Mutating a Minibinder Against an FCD Domain-Containing Protein

One arginine of the target, an FCD domain-containing protein from Rhodobacterales, touched both of the main interface helices of an 81-residue minibinder. Around it lay a largely helical site of mixed hydrophobic and charged residues. All the structures and binding effects described here were predicted by computation, and none was measured.

Target sequence: MTHVPNRGPIVAEMSWEDARQIYDIRLKLETDAAMACARNMTPELAQRLKEALAELQRAGHDQAPGALFKAATRFYALIFEGARHNIAWEIVQRLNGRISRLRVLTLTSDERDMQGPEHMQAICNAITNSDSEAALAAVKAHLIEVKTIARHLLPGNAKE

Starting binder: SNLSPEELKEVVKRMRRDLRREVYRRLAILAASGSDDDLSEEDRRELERSFYLAWNLQLITKAHKDGDYEEAQRILDRITN

Predicted structure:
Amino acid sequence: MTHVPNRGPIVAEMSWEDARQIYDIRLKLETDAAMACARNMTPELAQRLKEALAELQRAGHDQAPGALFKAATRFYALIFEGARHNIAWEIVQRLNGRISRLRVLTLTSDERDMQGPEHMQAICNAITNSDSEAALAAVKAHLIEVKTIARHLLPGNAKE
Amino acid sequence: SNLSPEELKEVVKRMRRDLRREVYRRLAILAASGSDDDLSEEDRRELERSFYLAWNLQLITKAHKDGDYEEAQRILDRITN
């Protein structure tokens, strides 16, 4: 009889240590992609990014959960496409299940200086204005804030 | 608007708590699977609904902070119908 290891009904949780590593990977890959996308900006790519953000906003108002999630994903995919960082995008997509759930978890926090939709608008503005320093700053500000939020929400959040 | 600014805040706080509990439960399921590949179709649909709620709760919070209580109420009505 083959035995499958029992993971336990309530102990299989993402730890802060795992989330920290995911955020650190995201910080490196997403800031690099945002900067490169801003440097590579074209009128056509800017229009696509603005349209993806507008679709995100419309889907939220039109009670379209599937379209909302797809538009959010497409926004980031376009940044990596514009950066020509397809391999980095493949790496991010391997973590998609955990990244997506961490994103939703941190969106449930009311301890924010800037709300999630505001961060996405700031990132889009920096990139479409071809401002690579602002793009880095906007992505970094977003990821540092959600990393801090995740630290307070996840198990294994010992002092320091 | 039927809700005061203070009542809106309390409803949103309760909805955030309930959603956070559900998201924690789904993270445990994902970790138990041992897979970090793309989301299953069922997991994706559940994640889509959770993202929709969390996104709109963020918009309500922004509107409330800005003093636009009519907009906050409109969004709340939309996600509770």
């Amino acid at each position: 009889m083959t035995h499958v290891p029992n993971r336990g009904p309530i102990v299989a949780e993402m730890s802060w240590e795992d989330a920290r590593q995911i955020y650190d990977i995201r910080l490196k890959l997403e800031t690099d992609a945002a900067m490169a996308c801003a440097r590579n900006m074209t009128p056509e790519l800017a229009q696509r990014l603005k349209e993806a953000l507008a679709e995100l906003q419309r889907a939220g108002h039109d009670q379209a959960p599937g379209a909302l999630f797809k538009a959010a994903t497409r926004f980031y995919a376009l940044i990596f496409e514009g950066a020509r960082h397809n391999i980095a995008w493949e790496i991010v997509q391997r973590l998609n299940g955990r990244i997506s759930r961490l994103r939703v978890l941190t969106l449930t926090s009311d301890e924010r200086d800037m709300q999630g939709p505001e961060h996405m608008q700031a990132i889009c503005n920096a990139i479409t204005n071809s401002d690579s320093e602002a793009a880095l700053a906007a992505v970094k500000a977003h990821l540092i804030e959600v990393k801090t939020i995740a630290r307070h929400l996840l198990p294994g959040n010992a002092k320091e | 608007s039927n809700l005061s600014p203070e009542e809106l805040k309390e409803v949103v706080k309760r909805m955030r708590r309930d959603l956070r509990r559900e998201v924690y439960r789904r993270l445990a399921i994902l970790a138990a699977s041992g897979s970090d590949d793309d989301l299953s179709e069922e997991d994706r649909r559940e994640l889509e609904r959770s993202f929709y709620l969390a996104w709109n709760l963020q918009l309500i919070t922004k509107a409330h902070k800005d003093g636009d209580y009519e907009e906050a109420q409109r969004i709340l009505d939309r996600i509770t119908n």

The binder's first helix ran along target residues R101, V104, L105 and T108. Its second helix set F51, Y52 and W55 around target L68. Each mutant was made from, and compared with, the working design, meaning the best binder up to that point.

1. The first mutant changed R to E at positions 17 and 49. Binder R17, in the first helix, had no lasting target contact, and R49, in the second, only grazed target P65. With these mutations, the predicted hold on the target tightened, and the mutant became the working design. Binder E49 packed against target P65, while E17 stayed clear of the interface. Less positive charge may have suited a site bearing several arginines, though neither mutation was tested alone.

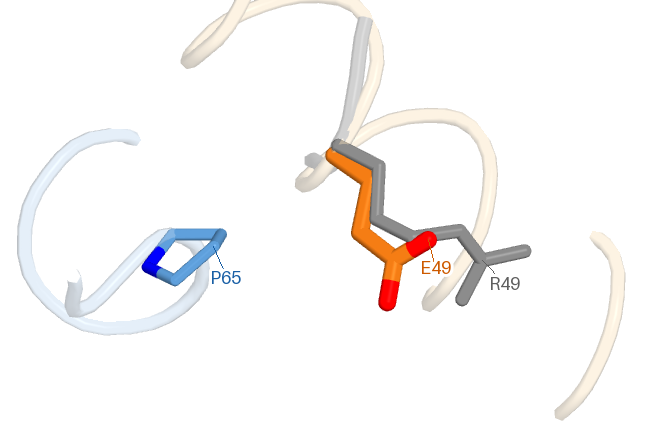
R to E at position 49 beside target P65, with the old side chain gray, the new one orange and the target blue. In every panel, a dashed line is a polar contact in that particular model; only those that persist from model to model count as bonds in the text.

2. Next came E to D at position 48 and N to H at position 56, both in the second helix. Binder E48 had rested on target P65, G66 and F69, and N56 had brushed target G60. If these mutations were made, binding would probably be severely compromised. The mutant could not be placed on the target with confidence, so its contacts were unknown. Aspartate may have been too short for the patch, or histidine poorly accommodated.

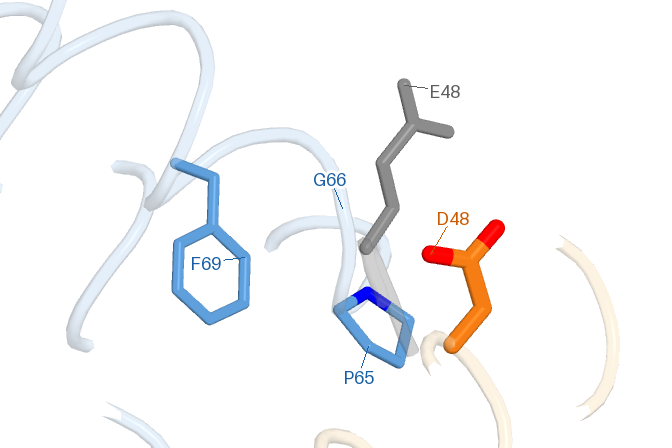
E to D at position 48, with target P65, G66 and F69.

3. This mutant changed E to Y at position 46 and Q to V at position 58. Binder E46 had lightly touched target R101. Binder Q58 had packed against target L107 and Q115 and hydrogen-bonded to the backbone of G116. For this pair, the model expected binding to fall. Binder Y46 found no stable contact, and V58 met only target P117. Valine's side chain cannot form hydrogen bonds, a plausible cost, but removing the acid near target R101 could also have mattered.

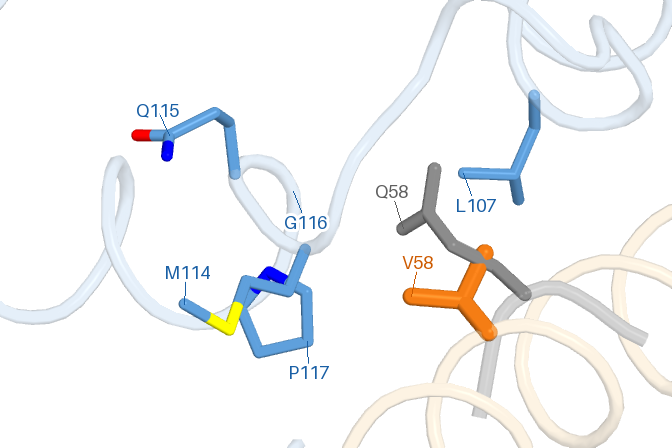
Q to V at position 58, with target L107, Q115, G116 and P117.

4. Two mutations went into the first helix, R to F at position 26 and A to F at position 31. Binder R26 had lain against target R101 despite their like charges, and A31 against target M14. Introducing the phenylalanines greatly decreased predicted affinity. Each kept its predecessor's partner, while binder L30 lost target G97 and binder D36 lost a hydrogen bond to the target R98 backbone. The rings may have crowded this end of the interface, although the contacts did not explain so large a drop.

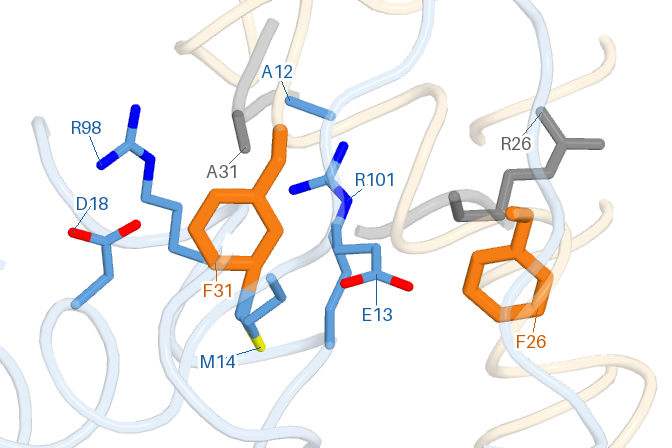
R to F at position 26 and A to F at position 31, with target M14, R98 and R101.

5. The mutations here were R to Q at position 20 and L to I at position 30. Binder R20 had packed against target L105, T108 and L153, hydrogen-bonding to both the side chain and the backbone of T108. Binder L30 had covered target G97 and R98. In this mutant, interaction with the target was predicted to be disfavoured. Binder Q20 still bonded to target T108 but lost its backbone and both leucines, and I30 moved to target R101. Glutamine probably lacked arginine's reach, though the isoleucine may have shared the blame.

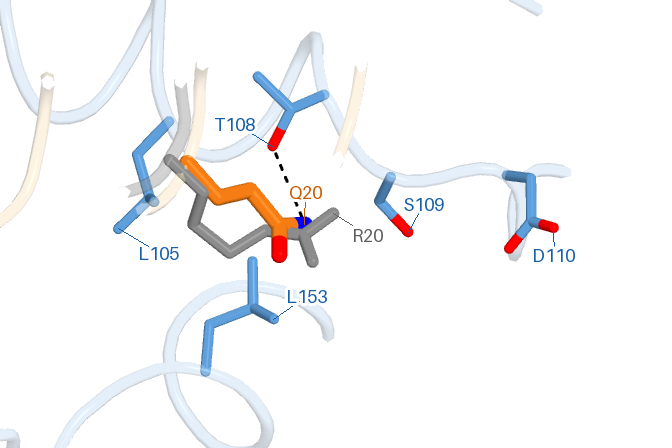
R to Q at position 20, with target L105, T108 and L153.

6. A single mutation, R to K at position 16, altered a first-helix residue that had packed against target T108 and D110. The computed verdict was improved binding, and this mutant became the working design. Binder K16 kept target T108 and formed a salt bridge with D110, on a target loop, while binder Y24 gained target P155. Both side chains are positive, so lysine probably just placed its charge better against the aspartate.

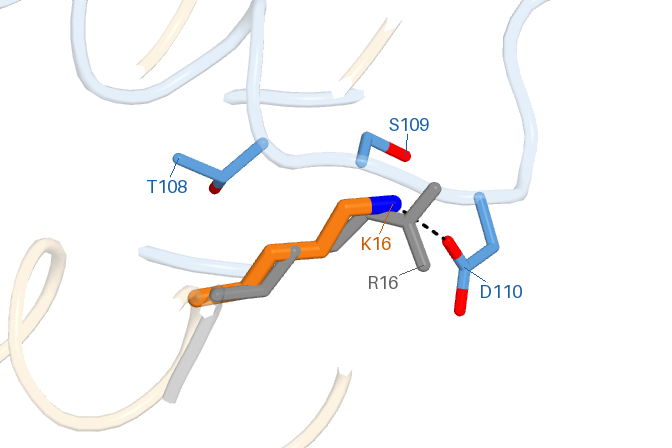
R to K at position 16, with target T108, S109 and D110.

7. This mutant combined R to F at position 20 with V to M at position 23. Binder R20 had bridged target L105, T108 and L153, and V23 had sat against target R101, V104 and L105. With these mutations, the modelled hold loosened. Binder F20 kept the leucines but lost T108, M23 lost target L105, and binder Y24 came away from target L105 and L153. Glutamine at position 20 had kept a hydrogen bond and phenylalanine the hydrophobic packing, which suggested that arginine was useful for supplying both. Neither substitution, however, was isolated.

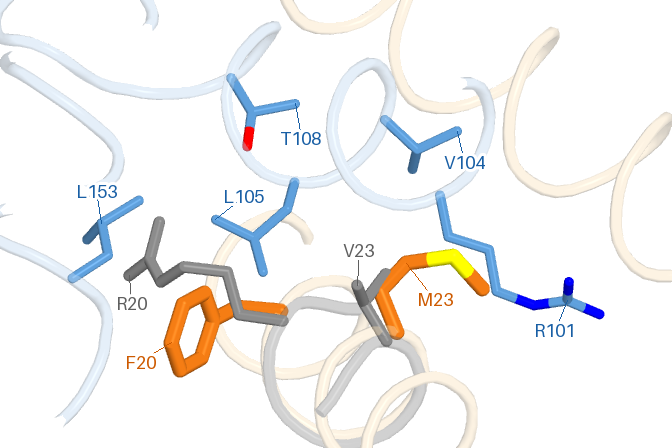
R to F at position 20 and V to M at position 23, with target V104, L105, T108 and L153.

8. The next pair was L to Y at position 19 and E to Y at position 49. Binder L19 had packed against target V104 and T108, and E49 against target P65. If both tyrosines were introduced, binding would probably be compromised. The binder shifted on the target, leaving Y19 without a consistent partner and breaking a hydrogen bond from binder R20 to target T108. Binder Y49 still touched target P65. Tyrosine may have been too large for leucine's place, but the acid at position 49 was also gone.

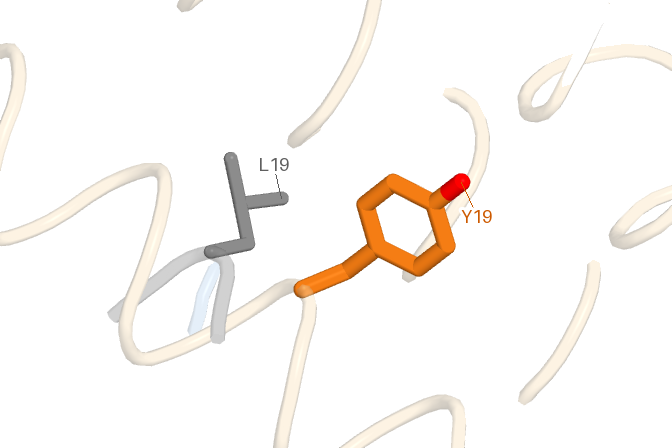
L to Y at position 19, with the old binder laid onto the new pose and no target residue close enough to draw.

9. The mutation L to W at position 27 replaced a first-helix residue nestled among target M14, R98 and R101. For this mutant, the model expected binding to fall. Binder W27 kept target M14 and R98 but lost R101, and binder V23, Y24 and L30 each gave up some packing. The large, rigid ring probably fitted less well than leucine and disturbed its neighbours along the helix.

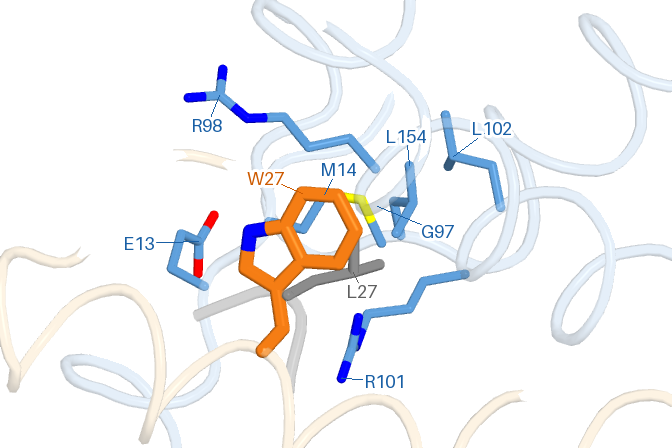
L to W at position 27, with target M14, R98 and R101.

10. This mutant changed R to E at position 44 and E to Q at position 48. Binder R44 had no persistent target contact, whereas E48 had lain across target P65, G66 and F69. Introducing the pair left predicted affinity about the same, and neither mutation was kept. Binder E44 remained off the interface, and Q48 retained glutamate's partners, probably because the two are so alike in shape.

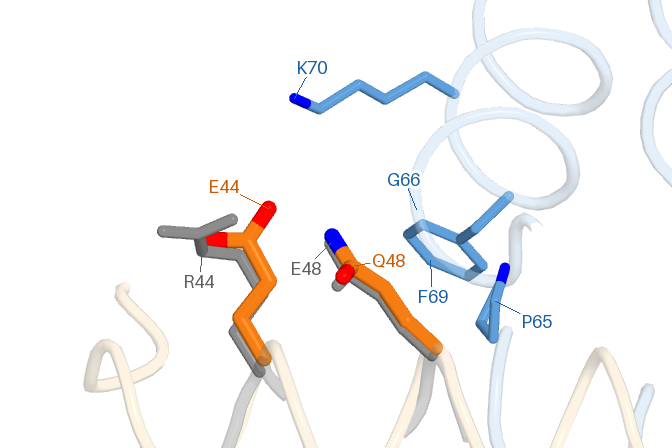
R to E at position 44 and E to Q at position 48, with target P65, G66 and F69.

11. The mutation K to R at position 62 altered a second-helix residue that had leaned on target Q115. Interaction with the target was predicted to be essentially unaffected, and the working design stood. Binder R62 kept target Q115 and added a salt bridge with E118. An ion pair at the rim may barely repay the cost of displacing water and fixing flexible side chains.

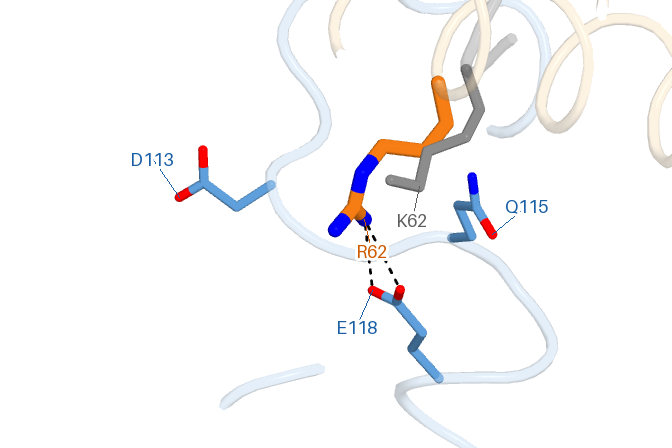
K to R at position 62, with target Q115 and E118.

12. The mutation E to Q at position 48 was then made alone, at the binder residue covering target P65, G66 and F69. The computed verdict was little or no change, and glutamate stayed. Binder Q48 again made the same contacts, so the charge appeared dispensable. Length may have mattered more, though the shorter aspartate had been tested only alongside another mutation.

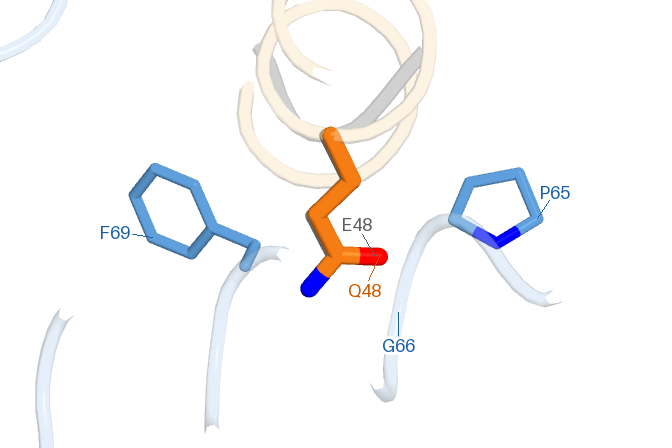
E to Q at position 48, with target P65, G66 and F69.

13. This mutant changed Y to K at position 52, where the binder's ring had packed against target Q63, P65 and L68. With lysine, the predicted hold loosened. Binder K52 hydrogen-bonded to the backbone of target Q63 but lost the packing, and binder E48 slipped off target P65. A charged tip was probably a poor substitute for a nonpolar surface over proline and leucine.

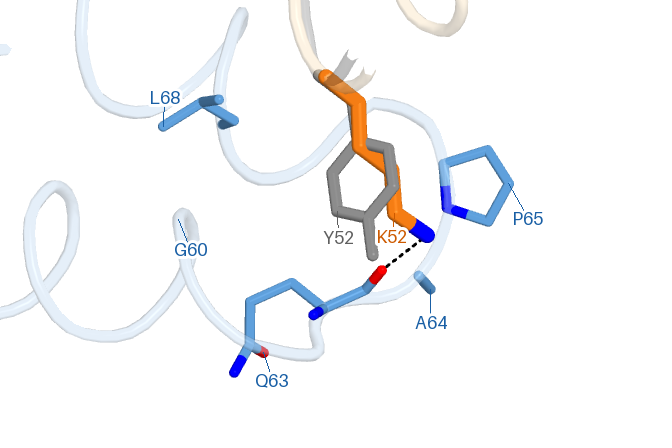
Y to K at position 52, with target Q63, P65 and L68.

14. The mutation D to L at position 36 lay in the loop joining the binder's first two helices, where aspartate had only skimmed target R94, L95 and R98. If it were made, binding would probably be compromised. Binder L36 packed against target F69, N96 and G97, and the loop gained backbone hydrogen bonds. However, binder V23, L27 and L30 lost target R101, R98 and G97, respectively. The loop may have gained its contacts at the first helix's expense, while losing an acid near the target's arginines.

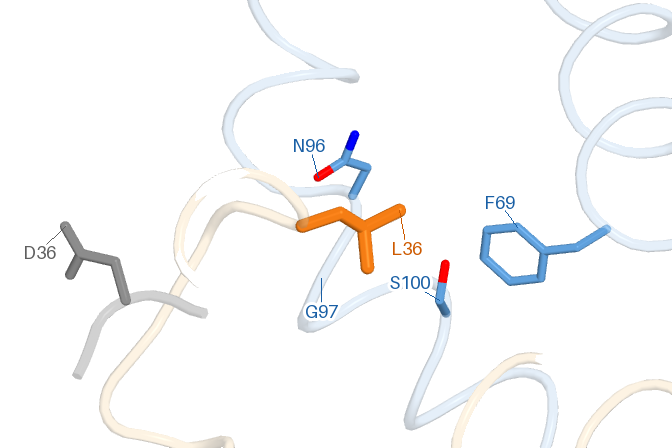
D to L at position 36, with the old binder laid onto the new pose beside target F69, N96 and G97.

15. This mutant paired D to W at position 36 with A to Y at position 54. Binder D36 had been in slight contact with target R94, L95 and R98, and A54 had sat against target V104 and L107. For this pair, the model expected binding to fall sharply. No reliable arrangement of the complex emerged. Tyrosine may not have fitted alanine's space, and tryptophan, like leucine before it, removed the loop's acid, but neither explanation could be confirmed.

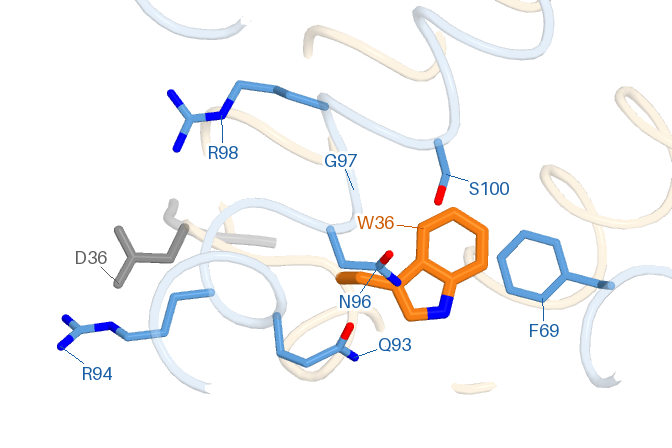
D to W at position 36, with the mutant laid onto the earlier design's pose beside target R94, G97 and R98.

16. The mutation Y to M at position 52 returned to the binder residue lying over target Q63, P65 and L68. Introducing methionine left predicted affinity roughly unchanged, and tyrosine was retained. Binder M52 kept those partners and also reached target A64. Set beside the lysine result, this suggested that the position needed uncharged, hydrophobic bulk, with or without a ring.

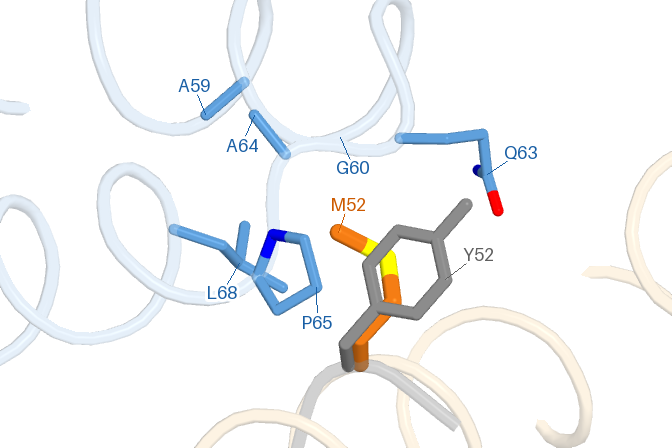
Y to M at position 52, with target Q63, A64, P65 and L68.

17. This mutant changed E to F at position 46 and N to Q at position 56. In the working design, binder E46 formed a salt bridge with target R101, and N56 just reached target G60. Interaction with the target was predicted to be strongly disfavoured. Binder Q56 hydrogen-bonded to the target G60 backbone, but F46 had no dependable contact, and binder L19, R20 and V23 all lost interactions. The missing salt bridge was a plausible cause. Yet both mutants that enlarged position 56 also fared very poorly, so the effects could not be separated.

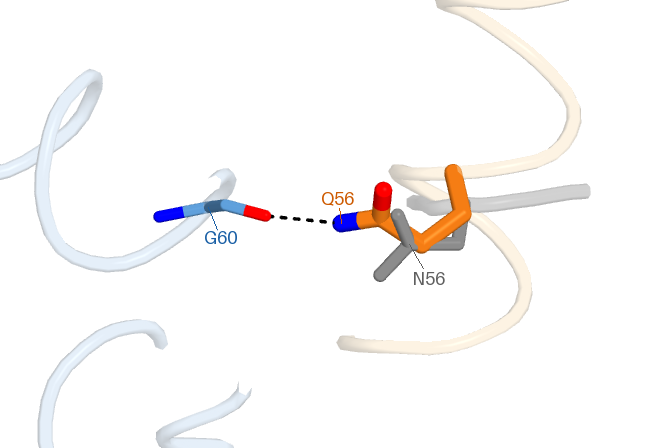
N to Q at position 56, with target G60.

The best design overall was mutant 6, which carried R to K at position 16 and R to E at positions 17 and 49. It was predicted to bind far better than the starting design, with a confidently modelled interface.

Final binder: SNLSPEELKEVVKRMKEDLRREVYRRLAILAASGSDDDLSEEDRRELEESFYLAWNLQLITKAHKDGDYEEAQRILDRITN

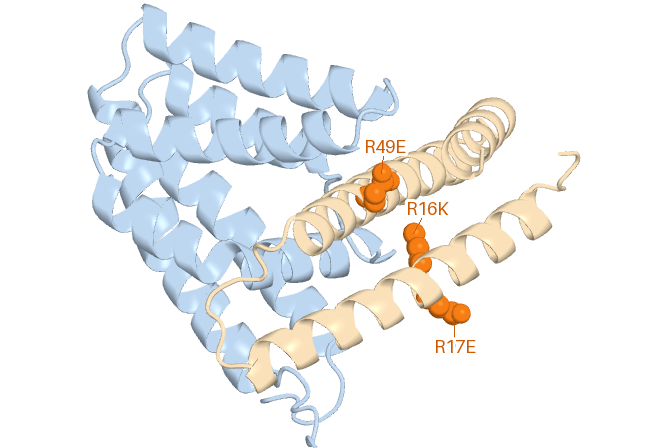
The final complex, with the target pale blue, the binder pale orange and the side chains that differ from the start shown as orange spheres.

On the binder's first helix, the predictions favoured lysine at position 16 facing target D110, and arginine at 20 spanning target L105, T108 and L153. Moderate-sized aliphatic residues at 19, 23, 27 and 30 followed the target helix from G97 to T108, with Y24 reaching target L153.

On the second helix, binder L47, F51 and W55 formed a hydrophobic core over target L68, F69 and their neighbours, although they were never mutated. The predictions accepted glutamate or glutamine at 48, and tyrosine or methionine at 52. Paired mutations more tentatively supported glutamate at 17 and 49, an acid at 46 facing target R101, alanine at 54, asparagine at 56 and glutamine at 58.

The changes to avoid were lysine at 52, a hydrophobic replacement for binder D36, and added aromatic bulk along the first helix, most clearly at 27. Extra contacts alone did not ensure better predicted binding, and the models favoured side chains that left the packing of both helices intact.